The target is an HPr family phosphocarrier protein from Salipaludibacillus, possibly a single domain of it, and the binder is an 88-residue minibinder. All structures and binding outcomes described here are computed, and none has been measured.

Target sequence: MKLSKDIQLNEPFNMSKVLKLVQLCSTFSSDIYIHKNMTAYNSKCVLGTANIIISMKENDHFFISADGSDAKEALDQVGAFFEKTGAESPVKV

Starting design: SEEEEEAALSEQDRALVRMSRILMRGAERIERSGDPREMRAKRRVFKYLRRQVRKSKSPLVKRVFRRLKRKVRKYPGLATPELMADDN

Predicted structure:
Amino acid sequence: MKLSKDIQLNEPFNMSKVLKLVQLCSTFSSDIYIHKNMTAYNSKCVLGTANIIISMKENDHFFISADGSDAKEALDQVGAFFEKTGAESPVKV
Amino acid sequence: SEEEEEAALSEQDRALVRMSRILMRGAERIERSGDPREMRAKRRVFKYLRRQVRKSKSPLVKRVFRRLKRKVRKYPGLATPELMADDN
Repeated sequence: MKLSKDIQLNEPFNMSKVLKLVQLCSTFSSDIYIHKNMTAYNSKCVLGTANIIISMKENDHFFISADGSDAKEALDQVGAFFEKTGAESPVKV
Repeated sequence: SEEEEEAALSEQDRALVRMSRILMRGAERIERSGDPREMRAKRRVFKYLRRQVRKSKSPLVKRVFRRLKRKVRKYPGLATPELMADDN
């Protein structure tokens, strides 16, 4: 089952948050991709994910896709991860 | 130990060390793949990593990045003149 979710980046990620994002995405069996400027980046690949995320600025728009049995939960958690920026609790990440 | 030293780093500096090690492990695979999109992505991340390492005061962060630069010298697609000129 393939699903997608639009994301607006609230603030730029540092490298620590990029690695936490990849770790989160890797917990799901679904194929998760980050889409920006008609290019798709595999979210379970650290270097591809870092490449696209470090180029993003505050309020940039993109979408994520998930294709697999846990696609809905994957998008819900990954979407929340992007929304929980700044002084967010380490428990979730 | 290096493990203890790494555990004492800030989250950002620890991430820089971890990213340097990830790039080191993937260096041969990068050259073997030949995928120009993957190569460009890795070069951009490498340049970003270098900028962050230059800001760090941690000896471990700088030491691990120097190991990465030495490894990357074997792979022309990753060994940009900008990165190599930063070597002391």

The starting design meets the target with its second and third helices. On helix 2, A15, L16, R18 and M19 cover a largely hydrophobic patch formed by target M15, S16, L19 and V46. Nearby, E11 forms a salt bridge with target K20, and Q12 rests on target N14 while hydrogen bonding to the backbone of target S16. On helix 3, A41, K42, R44, V45 and Y48 lie against target L47, A50, N51, I54 and M15. Each variant is compared with the working design, the best one found up to that point.

## Variant 1: R37Q

With R37Q, computed binding goes down. R37, on helix 3, only grazes target T39 and A40, yet the glutamine variant has no reliable placement on the target. Arginine's reach or charge may matter more than such light contact suggests. R37 stays.

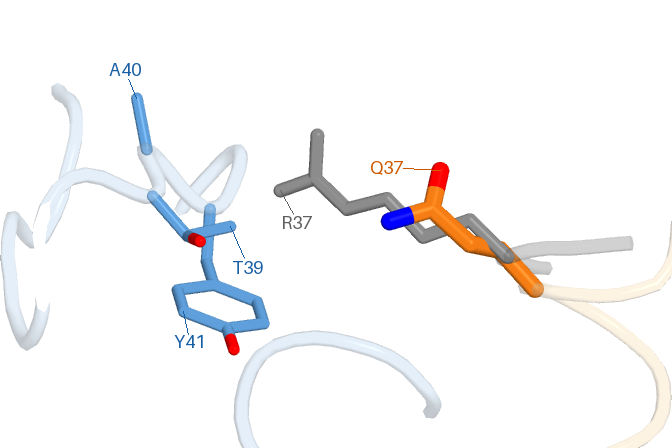
R37Q beside target T39, A40 and Y41, with the old side chain gray, the new one orange and target residues blue. In every panel, a dashed line is a polar contact in that particular model; some don't hold up in repeat predictions, and the text doesn't count them.

## Variant 2: Y48M

Y48M lowers computed binding sharply. The helix 3 tyrosine packs against target M15 and I54, and with methionine the complex cannot be modelled with confidence. Methionine is also hydrophobic, but a flexible chain probably cannot replace the broad, rigid face of a ring. The tyrosine is retained.

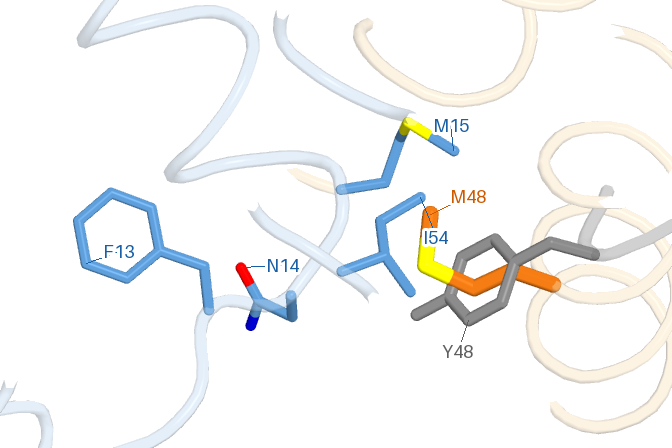
Y48M with target F13, N14, M15 and I54.

## Variant 3: Q12M

Computed binding drops steeply with Q12M. Glutamine lies against target N14 and hydrogen bonds to the backbone of target S16. Methionine has a similar length but lacks the polar amide, and the variant's position on the target becomes uncertain. The site appears to need a hydrogen-bonding group, and the swap is discarded.

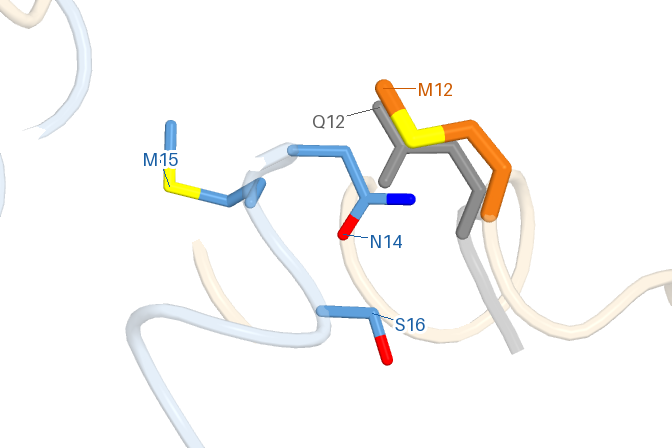
Q12M near target N14, M15 and S16.

## Variant 4: K42F

K42F raises computed binding. The lysine on helix 3 packs against target L47, whereas phenylalanine only brushes it, so direct contact does not explain the gain. Elsewhere, binder M19 now packs on target L19. Removing a charge beside a hydrophobic patch may help, or the helices may settle a little differently. F42 enters the working design.

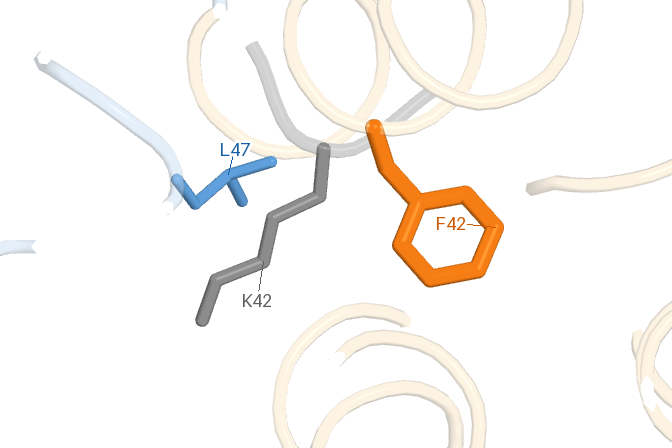
K42F next to target L47.

## Variant 5: M24I

After M24I, computed binding is essentially unchanged. Neither side chain at this helix 2 position makes a lasting contact with the target, which fits a neutral exchange of hydrophobic residues away from the interface. The working design keeps M24.

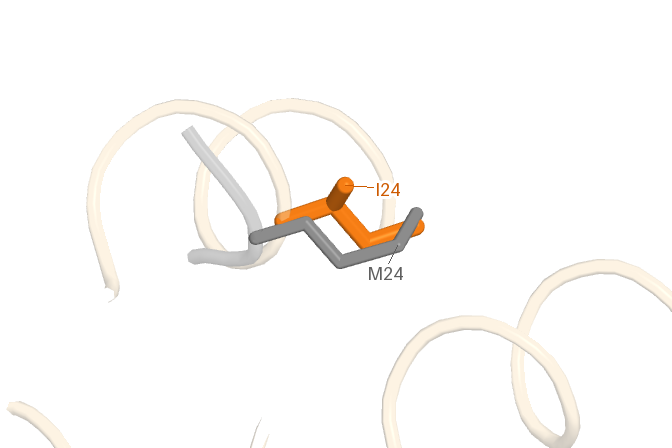
M24I, with no target residue near enough to be drawn.

## Variant 6: L23K

L23K brings a large fall in computed binding. The helix 2 leucine makes only glancing contact with target L47, but with lysine no dependable complex emerges. A charge may be costly in these hydrophobic surroundings, or leucine may help hold the binder's helices together. The swap is dropped.

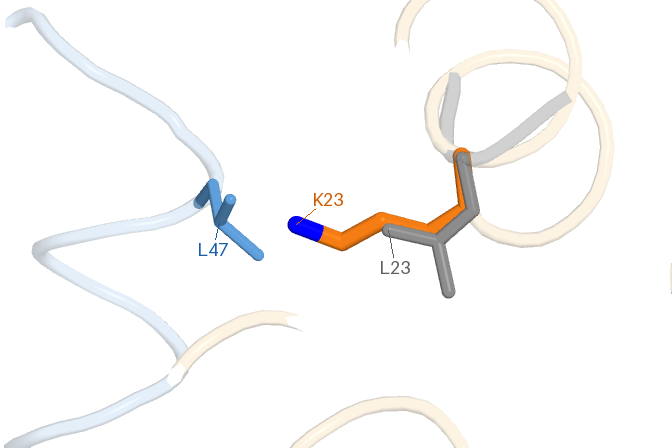
L23K near target L47, with the variant overlaid on the earlier design's pose.

## Variant 7: Y48V

Computed binding goes far down with Y48V. Valine is probably too short to span target M15 and I54 as tyrosine does, and the binder loses its well-defined placement. Together with the methionine variant, this suggests that hydrophobic character alone is insufficient here. Y48 remains.

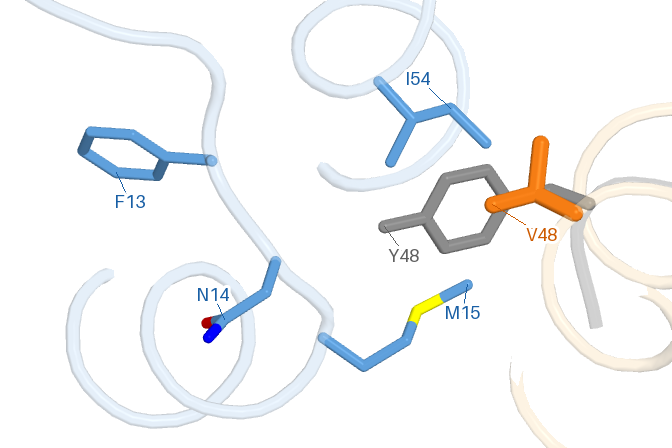
Y48V with target F13, N14, M15 and I54.

## Variant 8: R44L

R44L cuts computed binding heavily. The helix 3 arginine both lies against target N51 and hydrogen bonds to it. Leucine offers a nonpolar surface but no side-chain hydrogen bond, a likely reason that the variant cannot be positioned reliably. It is set aside.

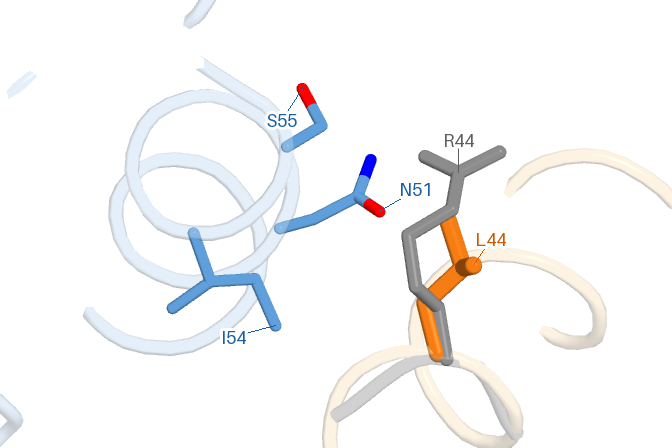
R44L near target N51, I54 and S55, with the variant laid onto the earlier design's pose.

## Variant 9: R44V

With R44V, computed binding again falls a long way. Valine gives up arginine's reach and its hydrogen bond to target N51, and the binding mode is left unresolved. Valine also favors helices less, although that would not account for the leucine result. The arginine stays.

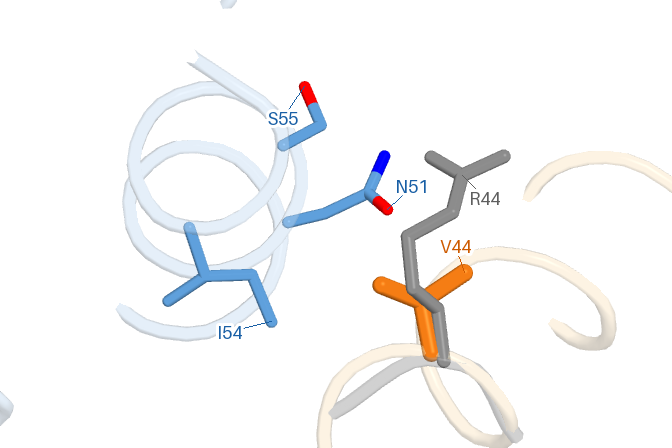
R44V superimposed on the earlier design's pose, beside target N51, I54 and S55.

## Variant 10: A41V

A41V sends computed binding sharply down. Valine touches target L47 and N51, just as alanine does in the working design, but binder R44 stops packing on target N51. A plausible reading is that this spot on helix 3 has little spare room, so a branched side chain disturbs the fit. A41 is kept.

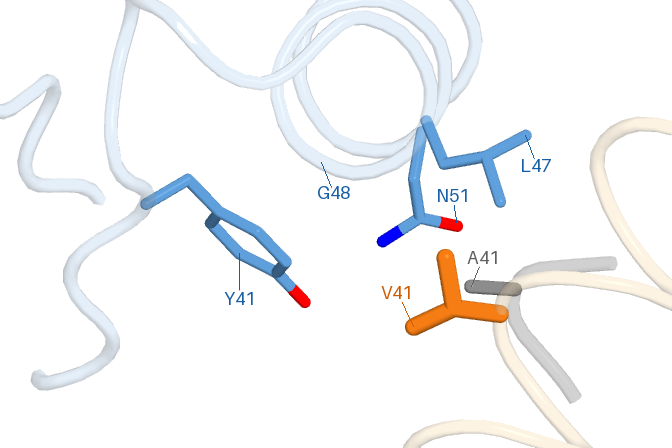
A41V among target Y41, L47, G48 and N51.

## Variant 11: R44M

Computed binding is much lower with R44M. Methionine comes closer to arginine's length and flexibility, yet it too yields no trustworthy model of the complex. All the replacements tried here are nonpolar, which points to arginine's charged, hydrogen-bonding tip as the missing feature opposite target N51. The working design is unchanged.

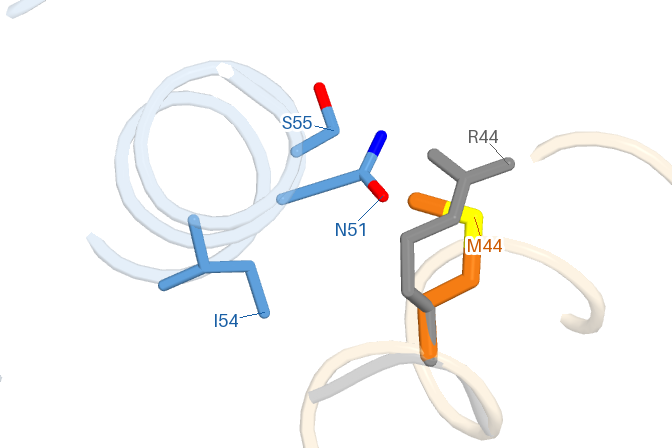
R44M with target N51, I54 and S55, the variant placed on the earlier design's pose.

## Variant 12: L49F

L49F produces a steep decline in computed binding. Neither residue at this helix 3 position touches the target consistently, but other contacts shift. Binder Q12 loses its packing on target N14 and a hydrogen bond it makes in the working design to the backbone of target M15. Binder A41 comes off target L47, while E11 gains a hydrogen bond to target S16. The larger ring may alter how the binder's helices pack together. L49 stays.

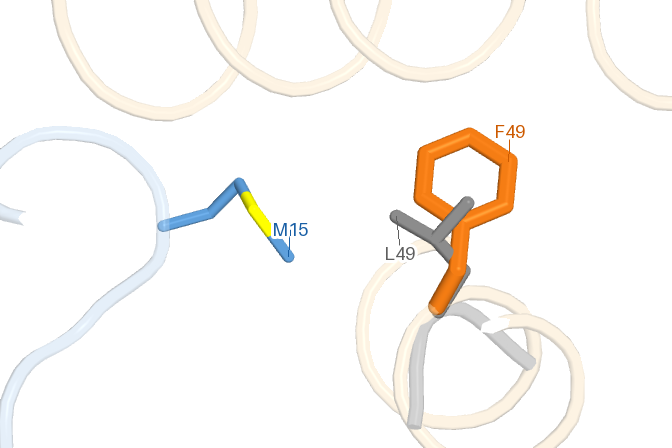
L49F and the nearby target M15.

## Variant 13: R43K

Computed binding goes up with R43K. The swap preserves a positive charge on helix 3, and neither side chain has a persistent target contact. Binder M19 stops packing on target L19, and R44 on target N51, so the contacts offer no explanation for the gain. K43 joins F42 in the working design.

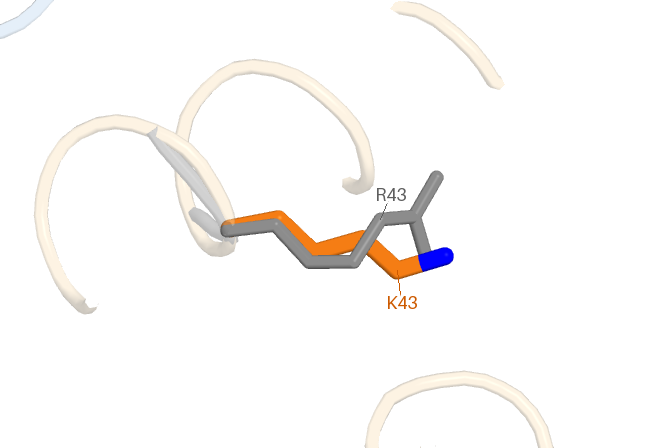
R43K, with no target residue close enough to appear.

## Variant 14: E11F

With E11F, computed binding drops substantially. The helix 2 glutamate forms a salt bridge with target K20, while phenylalanine merely skims target S16. Binder R44 regains its packing on target N51, but this apparently cannot offset the lost charge pair. E11 is retained.

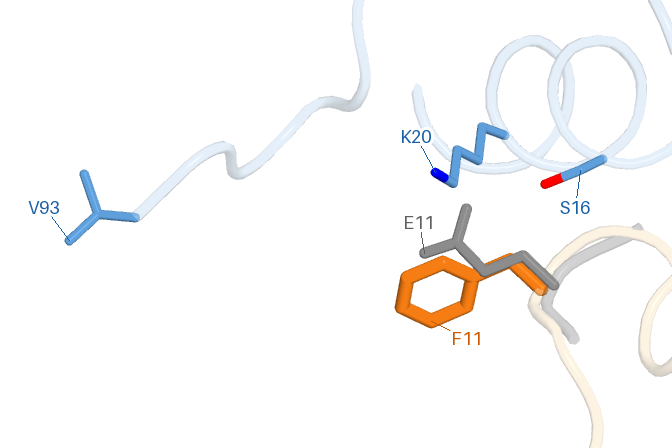
E11F with target S16, K20 and V93.

## Variant 15: Q12E

Q12E takes computed binding up. Glutamate preserves glutamine's packing on target N14 and its hydrogen bonds to the backbone of target M15 and S16. It adds a hydrogen bond to target N14 and packing on target M15, and binder R44 again lies against target N51.

Target M15 and S16 sit at the start of a helix, where backbone NH groups lack their usual partners and the helix dipole favors negative charge. A carboxylate is well suited to capping such a site, which probably accounts for the gain. E12 is carried forward with F42 and K43.

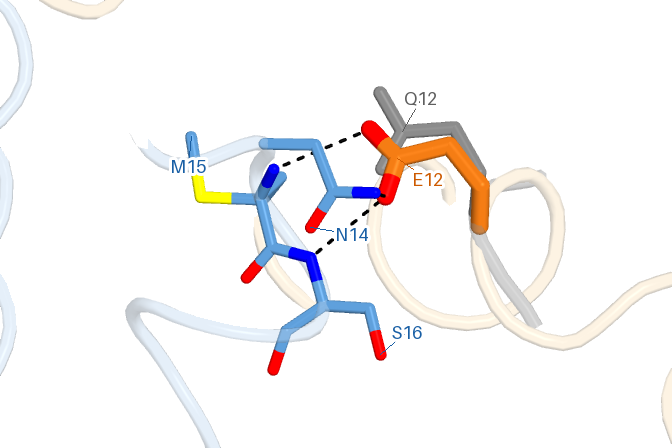
Q12E beside target N14, M15 and S16.

## Variant 16: E12R

E12R drives computed binding far down. Arginine keeps none of glutamate's steady contacts with target N14, M15 and S16, and binder L16 also leaves target M15. A new hydrogen bond from binder E11 to target S16 and packing of binder M19 on target L19 do not compensate. Like methionine, arginine is a poor partner for backbone NH groups, and its positive charge likely worsens the mismatch. E12 stays.

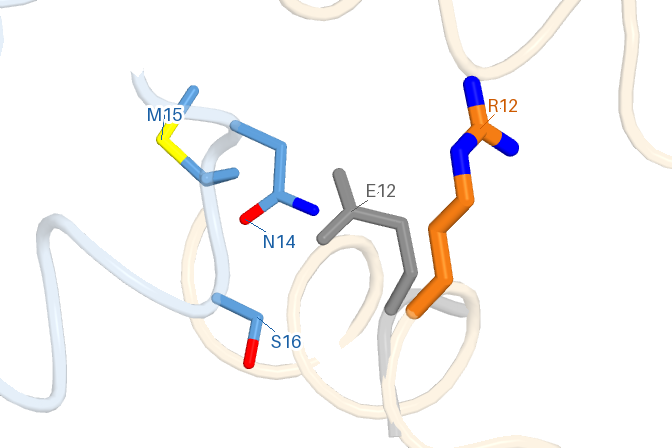
E12R beside target N14, M15 and S16.

## The final design

The best design overall is Q12E/K42F/R43K. Its computed binding is far above that of the starting design, and its interface is predicted with confidence.

Final sequence: SEEEEEAALSEEDRALVRMSRILMRGAERIERSGDPREMRAFKRVFKYLRRQVRKSKSPLVKRVFRRLKRKVRKYPGLATPELMADDN

Compared with the start, binder I22 now packs on target V46, and R37 hydrogen bonds to the backbone of target A40. Binder R44 extends to target I54 and S55, and V45 also reaches target I54.

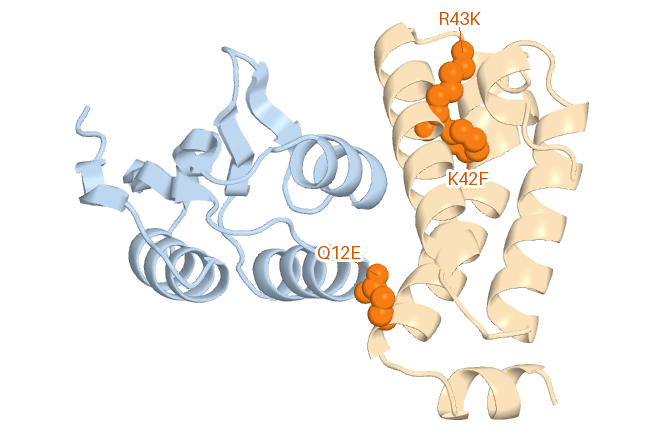
The final complex, with the target pale blue, the binder pale orange and side chains that differ from the start as orange spheres.

## What this target wants from a binder

The predictions favor a hydrophobic center held between well-matched polar contacts. Binder A15, L16, M19, I22, V45 and Y48 cover target M15, V46, L47, A50 and I54. Within that surface, position 48 does best with the large aromatic tyrosine, and neighboring position 41 with a small alanine. Most of the other central positions were not varied, so their role rests on modelled contacts alone.

At the edges, the predictions favor glutamate at binder position 12 to cap the target helix at M15 and S16, and glutamate at 11 to pair with target K20. Arginine is preferred at 44, opposite target N51, and at 37, near target A40. Phenylalanine at 42 and lysine at 43 also raise computed binding, for less clear reasons.

The changes predicted to be harmful are nonpolar replacements at binder positions 11, 12 and 44, positive charge at 12 or 23, a smaller aliphatic side chain at 48, and added bulk at 41 or 49. Positions 23 and 49 show that a residue with little or no target contact can still strongly affect computed binding.